Stepwise mutation of a minibinder against a bacterial nuclear transport factor 2 family protein

The starting design was a 75-residue minibinder that laid its second helix across strands, loops and a helix of the target, a bacterial nuclear transport factor 2 family protein. All structures and binding outcomes described here were predicted by computation, and none was measured.

Target sequence: MSTISTPAAAIQLYIDGVADGDAAALESAFHPDARMFGALGGQRVDIPIAEMIAMVSAQPANVDGTFKATVRSIEEHGDVASATVDEENFWGSVSFTDVFSLACFDGNWQIVGKIFTHTGGAPPGA

Starting binder sequence: SMSPEEKEAEKKKLRAMIKSDEEGIEALIKEIEELLKNNDPDDPEVQKEVAKLENQIFIYKVYIFFRKRNLAALD

At one end of the interface, binder Asn55 and Phe58 met target Gln59. In the middle, binder Phe58, Ile59 and Val62 gathered around target Trp91, while binder Gln56, Tyr60 and Tyr63 lay along the target loop containing Pro123 and Pro124. Further on, binder Phe65 and Phe66 touched target Met55, and binder Arg67, Arg69 and Asn70 made polar contacts. Each step mutated the best design so far, called the template.

1. I59R+F66L scored far below the template. No reliable pose was obtained, so any explanation rests on the old contacts. Binder Ile59 had sat among target Trp91, Val94 and Pro123, a nonpolar site probably ill suited to a long, charged arginine. Leucine may also have filled less of the space occupied by binder Phe66.

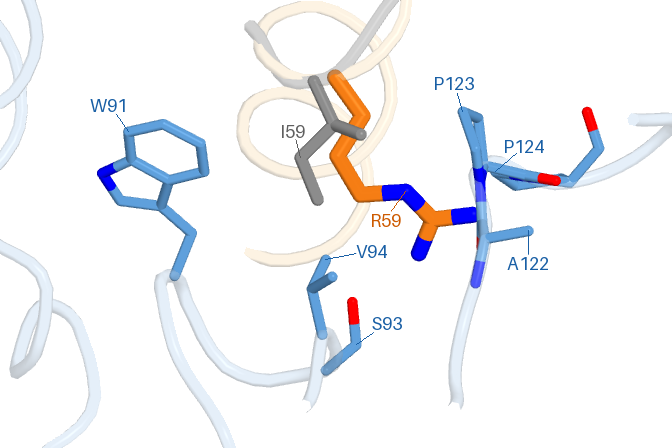
I59R laid onto the template's pose near target Trp91, Val94 and Pro123, with the old side chain gray, the new one orange and target residues blue. The close-ups each come from a single predicted structure, whose polar contacts are dashed; the text follows the consensus of the predictions, so the two can differ.

2. With F66I+N70R, predicted affinity decreased. Binder Phe66 had spanned target Leu40, Val45, Ile47 and Met55, whereas isoleucine reached only Val45. Binder Asn70 had hydrogen-bonded to target Gln43 and the Arg44 backbone, but arginine merely grazed Gln43. Either loss could have outweighed the packing gained by binder Phe58 and Phe65.

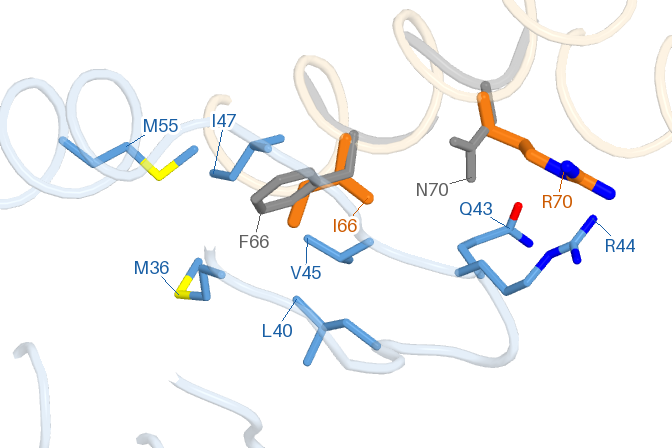
F66I+N70R beside target Leu40, Gln43, Arg44 and Val45.

3. F58H+Y60M gave weaker predicted binding. Binder His58 kept the packing on target Gln59 and Trp91 and added a hydrogen bond to the Met55 backbone. Binder Met60, however, only rested on target Pro124, where tyrosine had bonded to the backbone and covered Pro123. Binder Asn55 also lost its hydrogen bond to target Gln59.

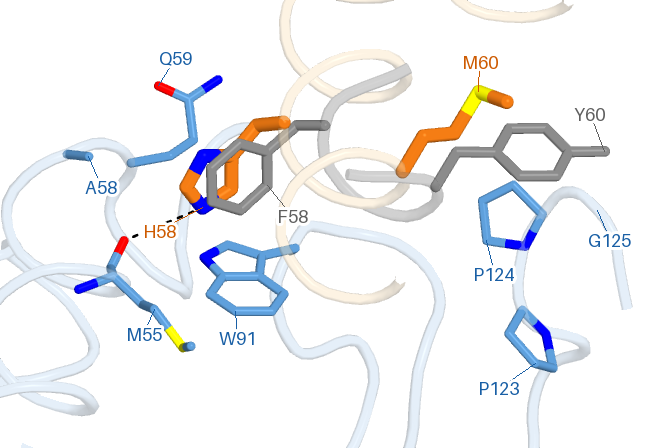
F58H+Y60M with target Met55, Gln59, Trp91 and Pro124.

4. Predicted affinity decreased sharply for N55D+F58G. The variant could not be placed with confidence. Glycine removed the binder ring that had covered target Gln59 and Trp91 and may have loosened the helix, while aspartate put a charge where binder Asn55 had touched target Val63. These effects could not be separated.

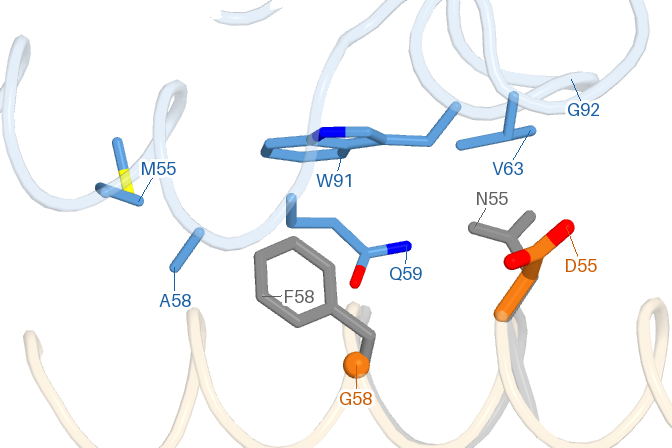
N55D+F58G near target Gln59, Val63 and Trp91.

5. Y60R scored below the template. Like methionine in step 3, binder Arg60 lay against target Pro124 but lost both the backbone hydrogen bond and the contact with Pro123. Tyrosine probably suited this loop because it offered a flat ring for proline to stack on, together with a hydrogen-bonding hydroxyl.

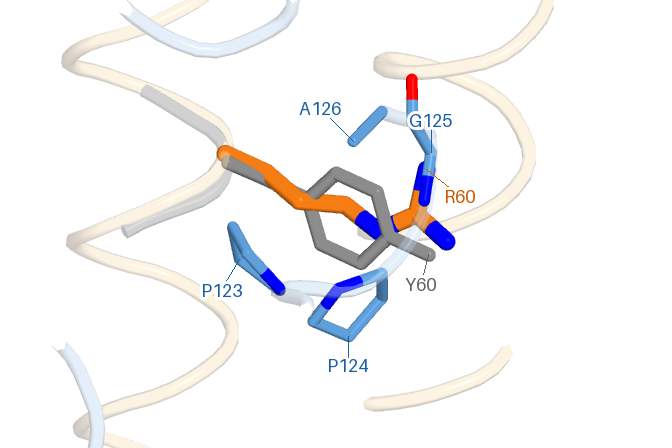
Y60R beside target Pro123 and Pro124.

6. L14I+V62I left predicted affinity about level, and the template was retained. Binder residue 14, on the first helix, only brushed target Gln43 in either form. Binder Ile62 met target Met55 and Trp91 as valine had, suggesting room for an extra carbon but little benefit from it. Binder Arg69 lost its hydrogen bond to the target Asp46 backbone.

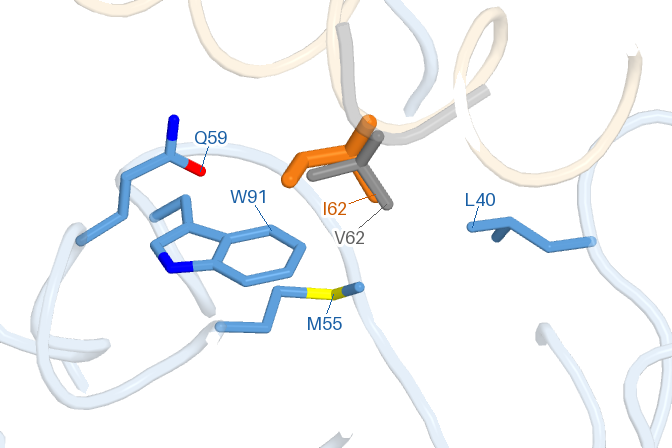
V62I with target Met55 and Trp91.

7. R69K scored on a par with the template and was not adopted. Binder Lys69 preserved the salt bridge to target Glu51 and the packing on Ile47. It gave up the bond to the target Asp46 backbone but also escaped the nearby positive charge of Arg35, changes that may have cancelled or mattered little.

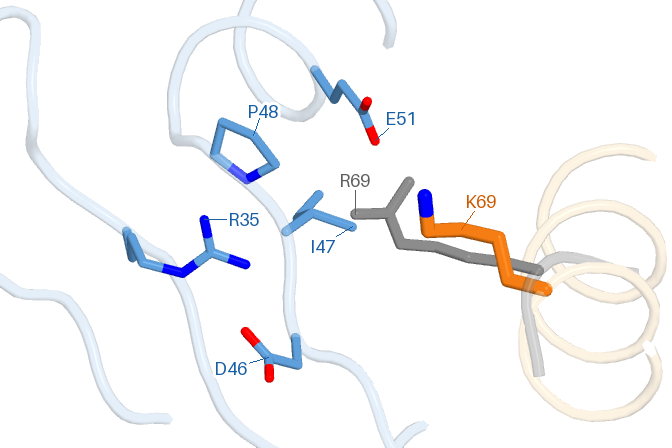
R69K among target Arg35, Asp46, Ile47 and Glu51.

8. For N55L+F66Y, predicted binding was much weaker. No dependable pose emerged. Leucine could not reproduce the hydrogen bond from binder Asn55 to target Gln59, and tyrosine would have brought a hydroxyl into the nonpolar patch around target Leu40, Val45 and Ile47. Either might have been responsible.

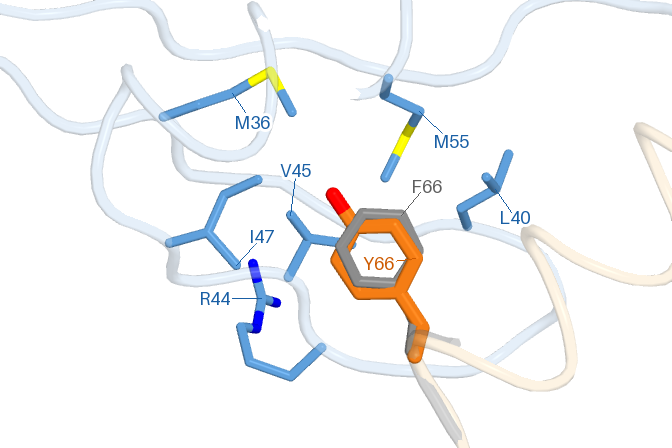
F66Y laid onto the template's pose near target Leu40, Val45, Ile47 and Met55.

9. Q56M made no appreciable difference to predicted affinity, so the template stood. Binder Gln56 had leaned on target Pro124, whereas methionine found no consistent partner. That contact apparently contributed little in this design.

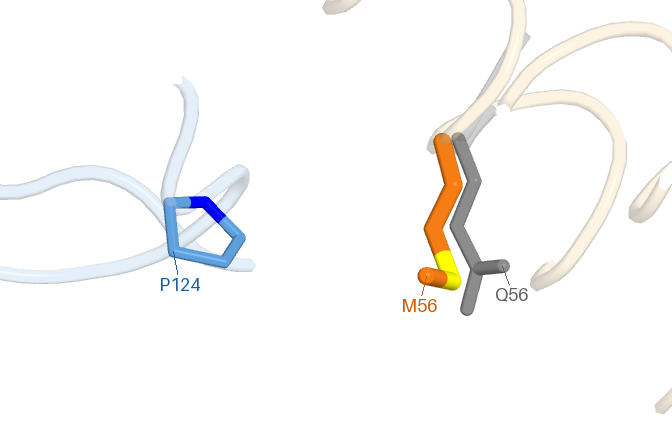
Q56M near target Pro124.

10. Y63F increased predicted affinity and entered the template. Binder Phe63 retained the contacts with target Leu40, Gly41 and Pro123 and also reached His118. Removing the hydroxyl plausibly let the ring settle better into a largely nonpolar site. The gain came despite the loss of hydrogen bonds from binder Arg67 to target Gly41 and from binder Asn70 to target Gln43.

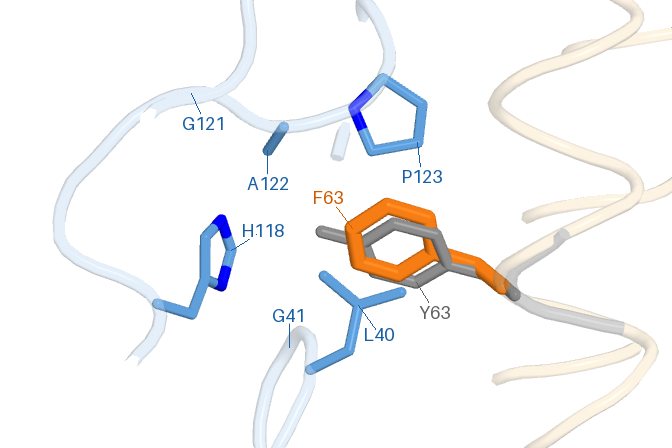
Y63F with target Leu40, Gly41, His118 and Pro123.

11. I59A scored far below the new template. Binder Ile59 had pressed against target Trp91 and Pro123, which alanine scarcely reached. Its neighbours let go too: binder Asn55 lost a hydrogen bond to the target Trp91 backbone, and binder Gln56 and Tyr60 lost their respective packing and hydrogen bond with target Pro124. In this template, isoleucine's bulk seemed to support the surrounding contacts.

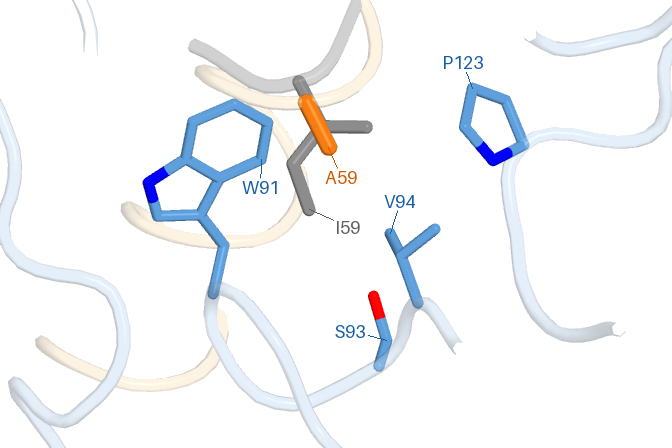
I59A beside target Trp91, Val94 and Pro123.

12. L14Y+F66M produced a large decrease in predicted affinity. Binder Tyr14 gained packing on target Gln43, but binder Met66 missed target Leu40, and binder Gln56 and Tyr60 again lost their links to target Pro124. Flexible methionine may have been a poor substitute for the broad ring, although its effect was not isolated.

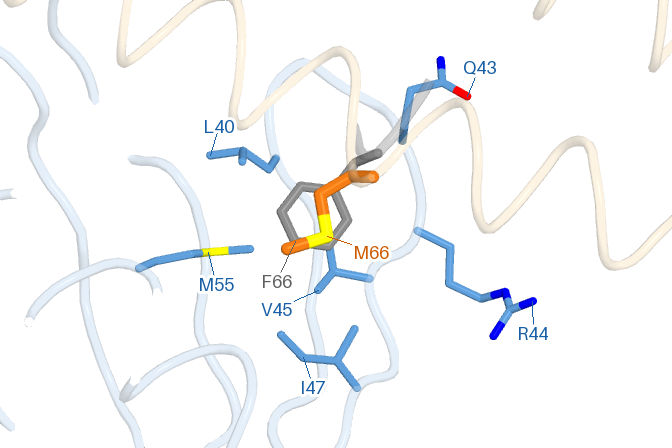
F66M among target Leu40, Val45, Ile47 and Met55.

13. Predicted binding was weaker with I59T+R67F. Binder Thr59 touched target Trp91 and Val94 but not Pro123, and the same neighbouring contacts vanished as in step 11, pointing tentatively to the smaller side chain. Binder Phe67 stayed against target Gln43, which gained contacts from binder Glu10, Leu14 and Asn70, evidently without making up the difference.

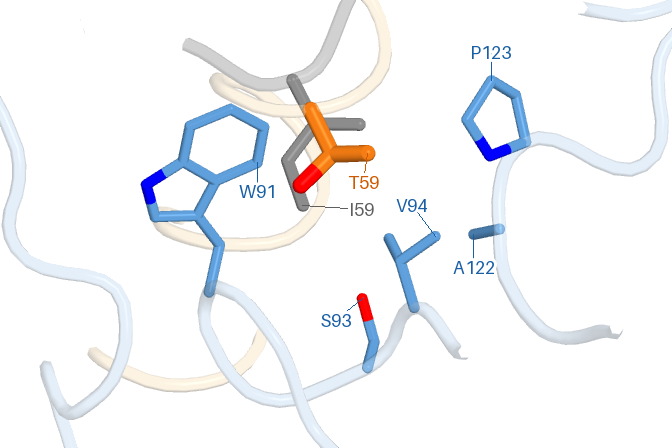
I59T with target Trp91, Val94 and Pro123.

14. F66D+R67P greatly decreased predicted affinity. Binder Asp66 placed a charge at the target's hydrophobic patch and kept only Val45 as a partner, while proline probably strained the binder helix. Consistent with a local disturbance, binder Phe65 left target Met55, and binder Arg69 and Asn70 lost their hydrogen bonds to the target backbone.

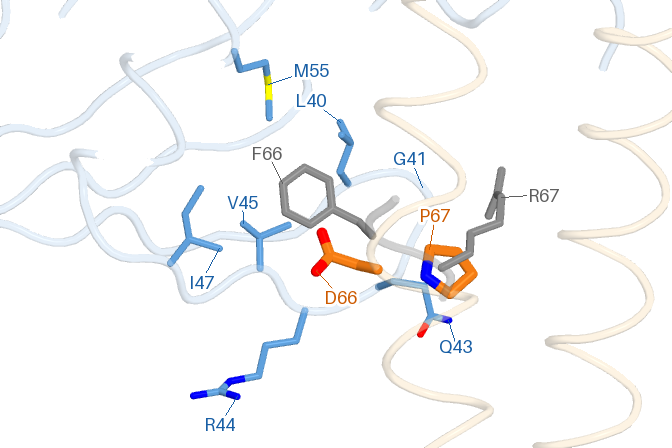
F66D+R67P near target Leu40, Gln43, Val45 and Ile47.

15. The L14F+F63V variant scored below the template. Binder Phe14 gained packing on target Gln43. Valine at binder position 63 still touched target Leu40 and Pro123 but fell short of Gly41 and His118, and binder Tyr60 slipped off target Pro123. The shorter reach of valine was a likely cause, though the two mutations were not separated.

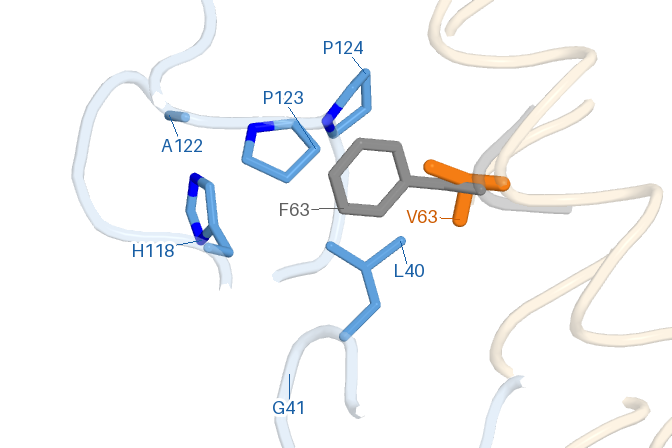
F63V beside target Leu40, Gly41, His118 and Pro123.

16. D21N+N55G gave stronger predicted binding, and both mutations were carried forward. Binder Asp21, on the first helix, had lacked a stable partner, whereas asparagine hydrogen-bonded to the backbone of target Gly125. Binder Gly55 surrendered the bonds to target Gln59 and Trp91, yet binder Phe58 gained packing on target Met55 and Ala58, perhaps because glycine let the helix reseat. Binder Phe63 exchanged target Pro123 for Ala126, and binder Phe66 lost target Leu40. Neither mutation could be credited alone.

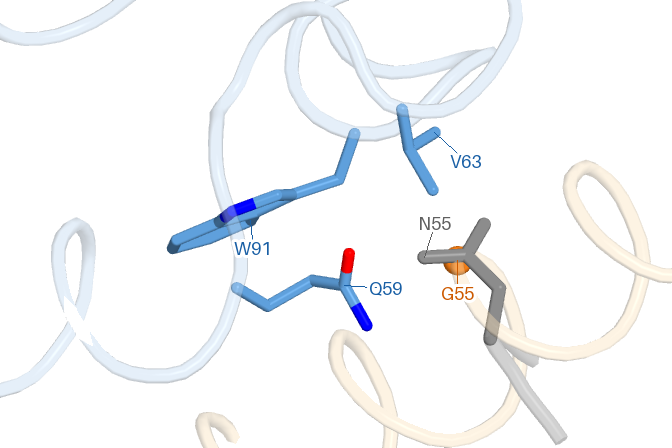
N55G with target Gln59, Val63 and Trp91.

17. With R67F+R69K, predicted affinity decreased. Binder Phe67 could not make the hydrogen bond that arginine formed with the target Gly41 backbone in this template, and binder Lys69, unlike in step 7, lost the salt bridge to target Glu51. The binder's first helix gained contacts with target Gln43 but lost its bond to Gly125. The cost could have come from either mutation.

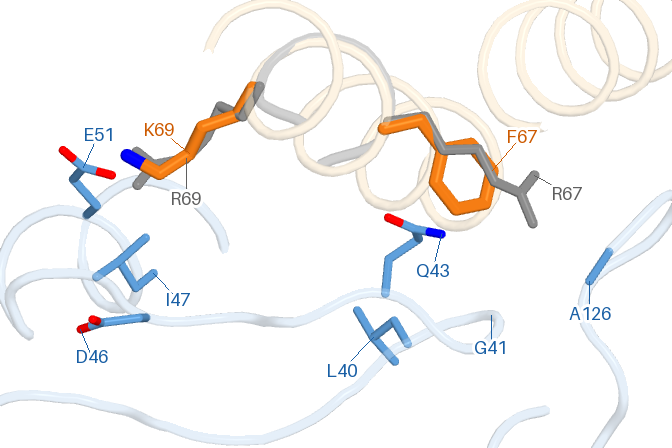
R67F+R69K near target Gly41, Gln43, Asp46 and Glu51.

18. G55Y+F65M scored far below the template. The complex had no trustworthy pose. Tyrosine may have been too bulky for the space beside target Val63 and Trp91, and methionine replaced the binder ring that had rested on target Met55, but no new contacts were available to test either idea.

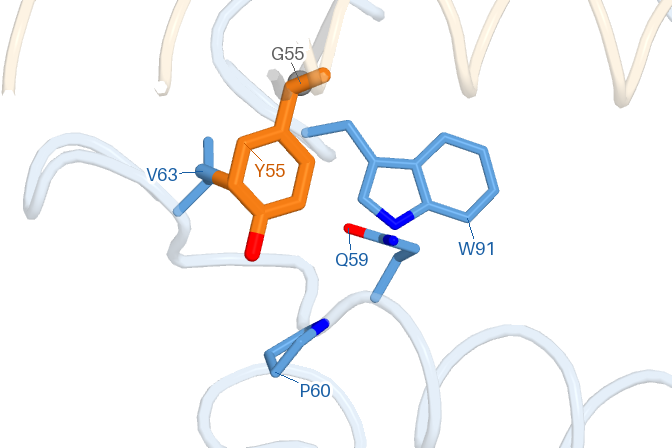
G55Y beside target Gln59, Val63 and Trp91.

19. Predicted affinity increased with I59A+R67F, which became the template. Binder Phe67 now reached target Leu40 and Pro124 as well as Gln43, and binder Ala59 packed against target Trp91 and Val94. Binder Glu10, Leu14 and Met17 engaged target Gln43, while binder Asn21, Tyr60 and residue 67 lost hydrogen bonds to the target backbone. Each mutation had appeared in lower-scoring variants, so the benefit seemed to depend on context. Possibly the small binder Gly55 and Ala59 together allowed a shift that seated the new ring.

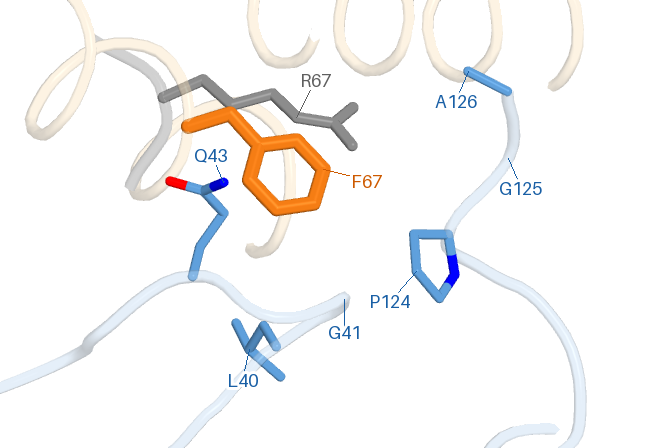
R67F with target Leu40, Gln43 and Pro124.

The best design overall came from step 19 and carried D21N+N55G+I59A+Y63F+R67F. It scored far above the starting design, and its interface was predicted with confidence.

Final binder sequence: SMSPEEKEAEKKKLRAMIKSNEEGIEALIKEIEELLKNNDPDDPEVQKEVAKLEGQIFAYKVFIFFFKRNLAALD

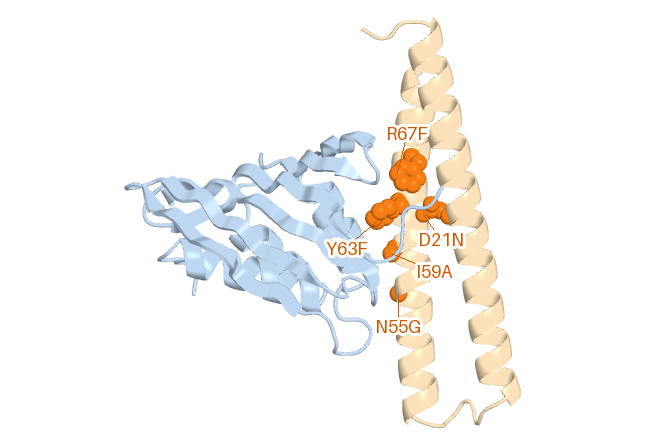
The final complex, with the target pale blue, the binder pale orange and side chains that differ from the start as orange spheres.

Taken together, the predictions favored a largely hydrophobic, aromatic face on the binder's second helix. Binder Phe66 covered target Leu40, Val45, Ile47 and Met55, and binder Phe58 covered target Gln59 and Trp91. Every variant replacing either ring scored lower, although each carried a second mutation. Near the target's proline loop, binder position 63 did best as phenylalanine and position 60 as tyrosine. Binder position 62 accepted valine or isoleucine against target Met55 and Trp91.

Binder position 59 favored isoleucine in the earlier template, and alanine scored well only alongside Asn21, Gly55 and Phe67, so these positions are best considered together. At the rim, the best design kept polar partners: binder Arg69 for target Glu51, and binder Glu10 and Asn70 for target Gln43. The predictions disfavored variants with charge at binder positions 59 or 66, proline at 67, or aspartate, leucine or tyrosine at 55, all judged from paired mutations. Every improvement gave up some hydrogen bonds, which suggested that close nonpolar fit mattered more to this target than preserving each polar contact.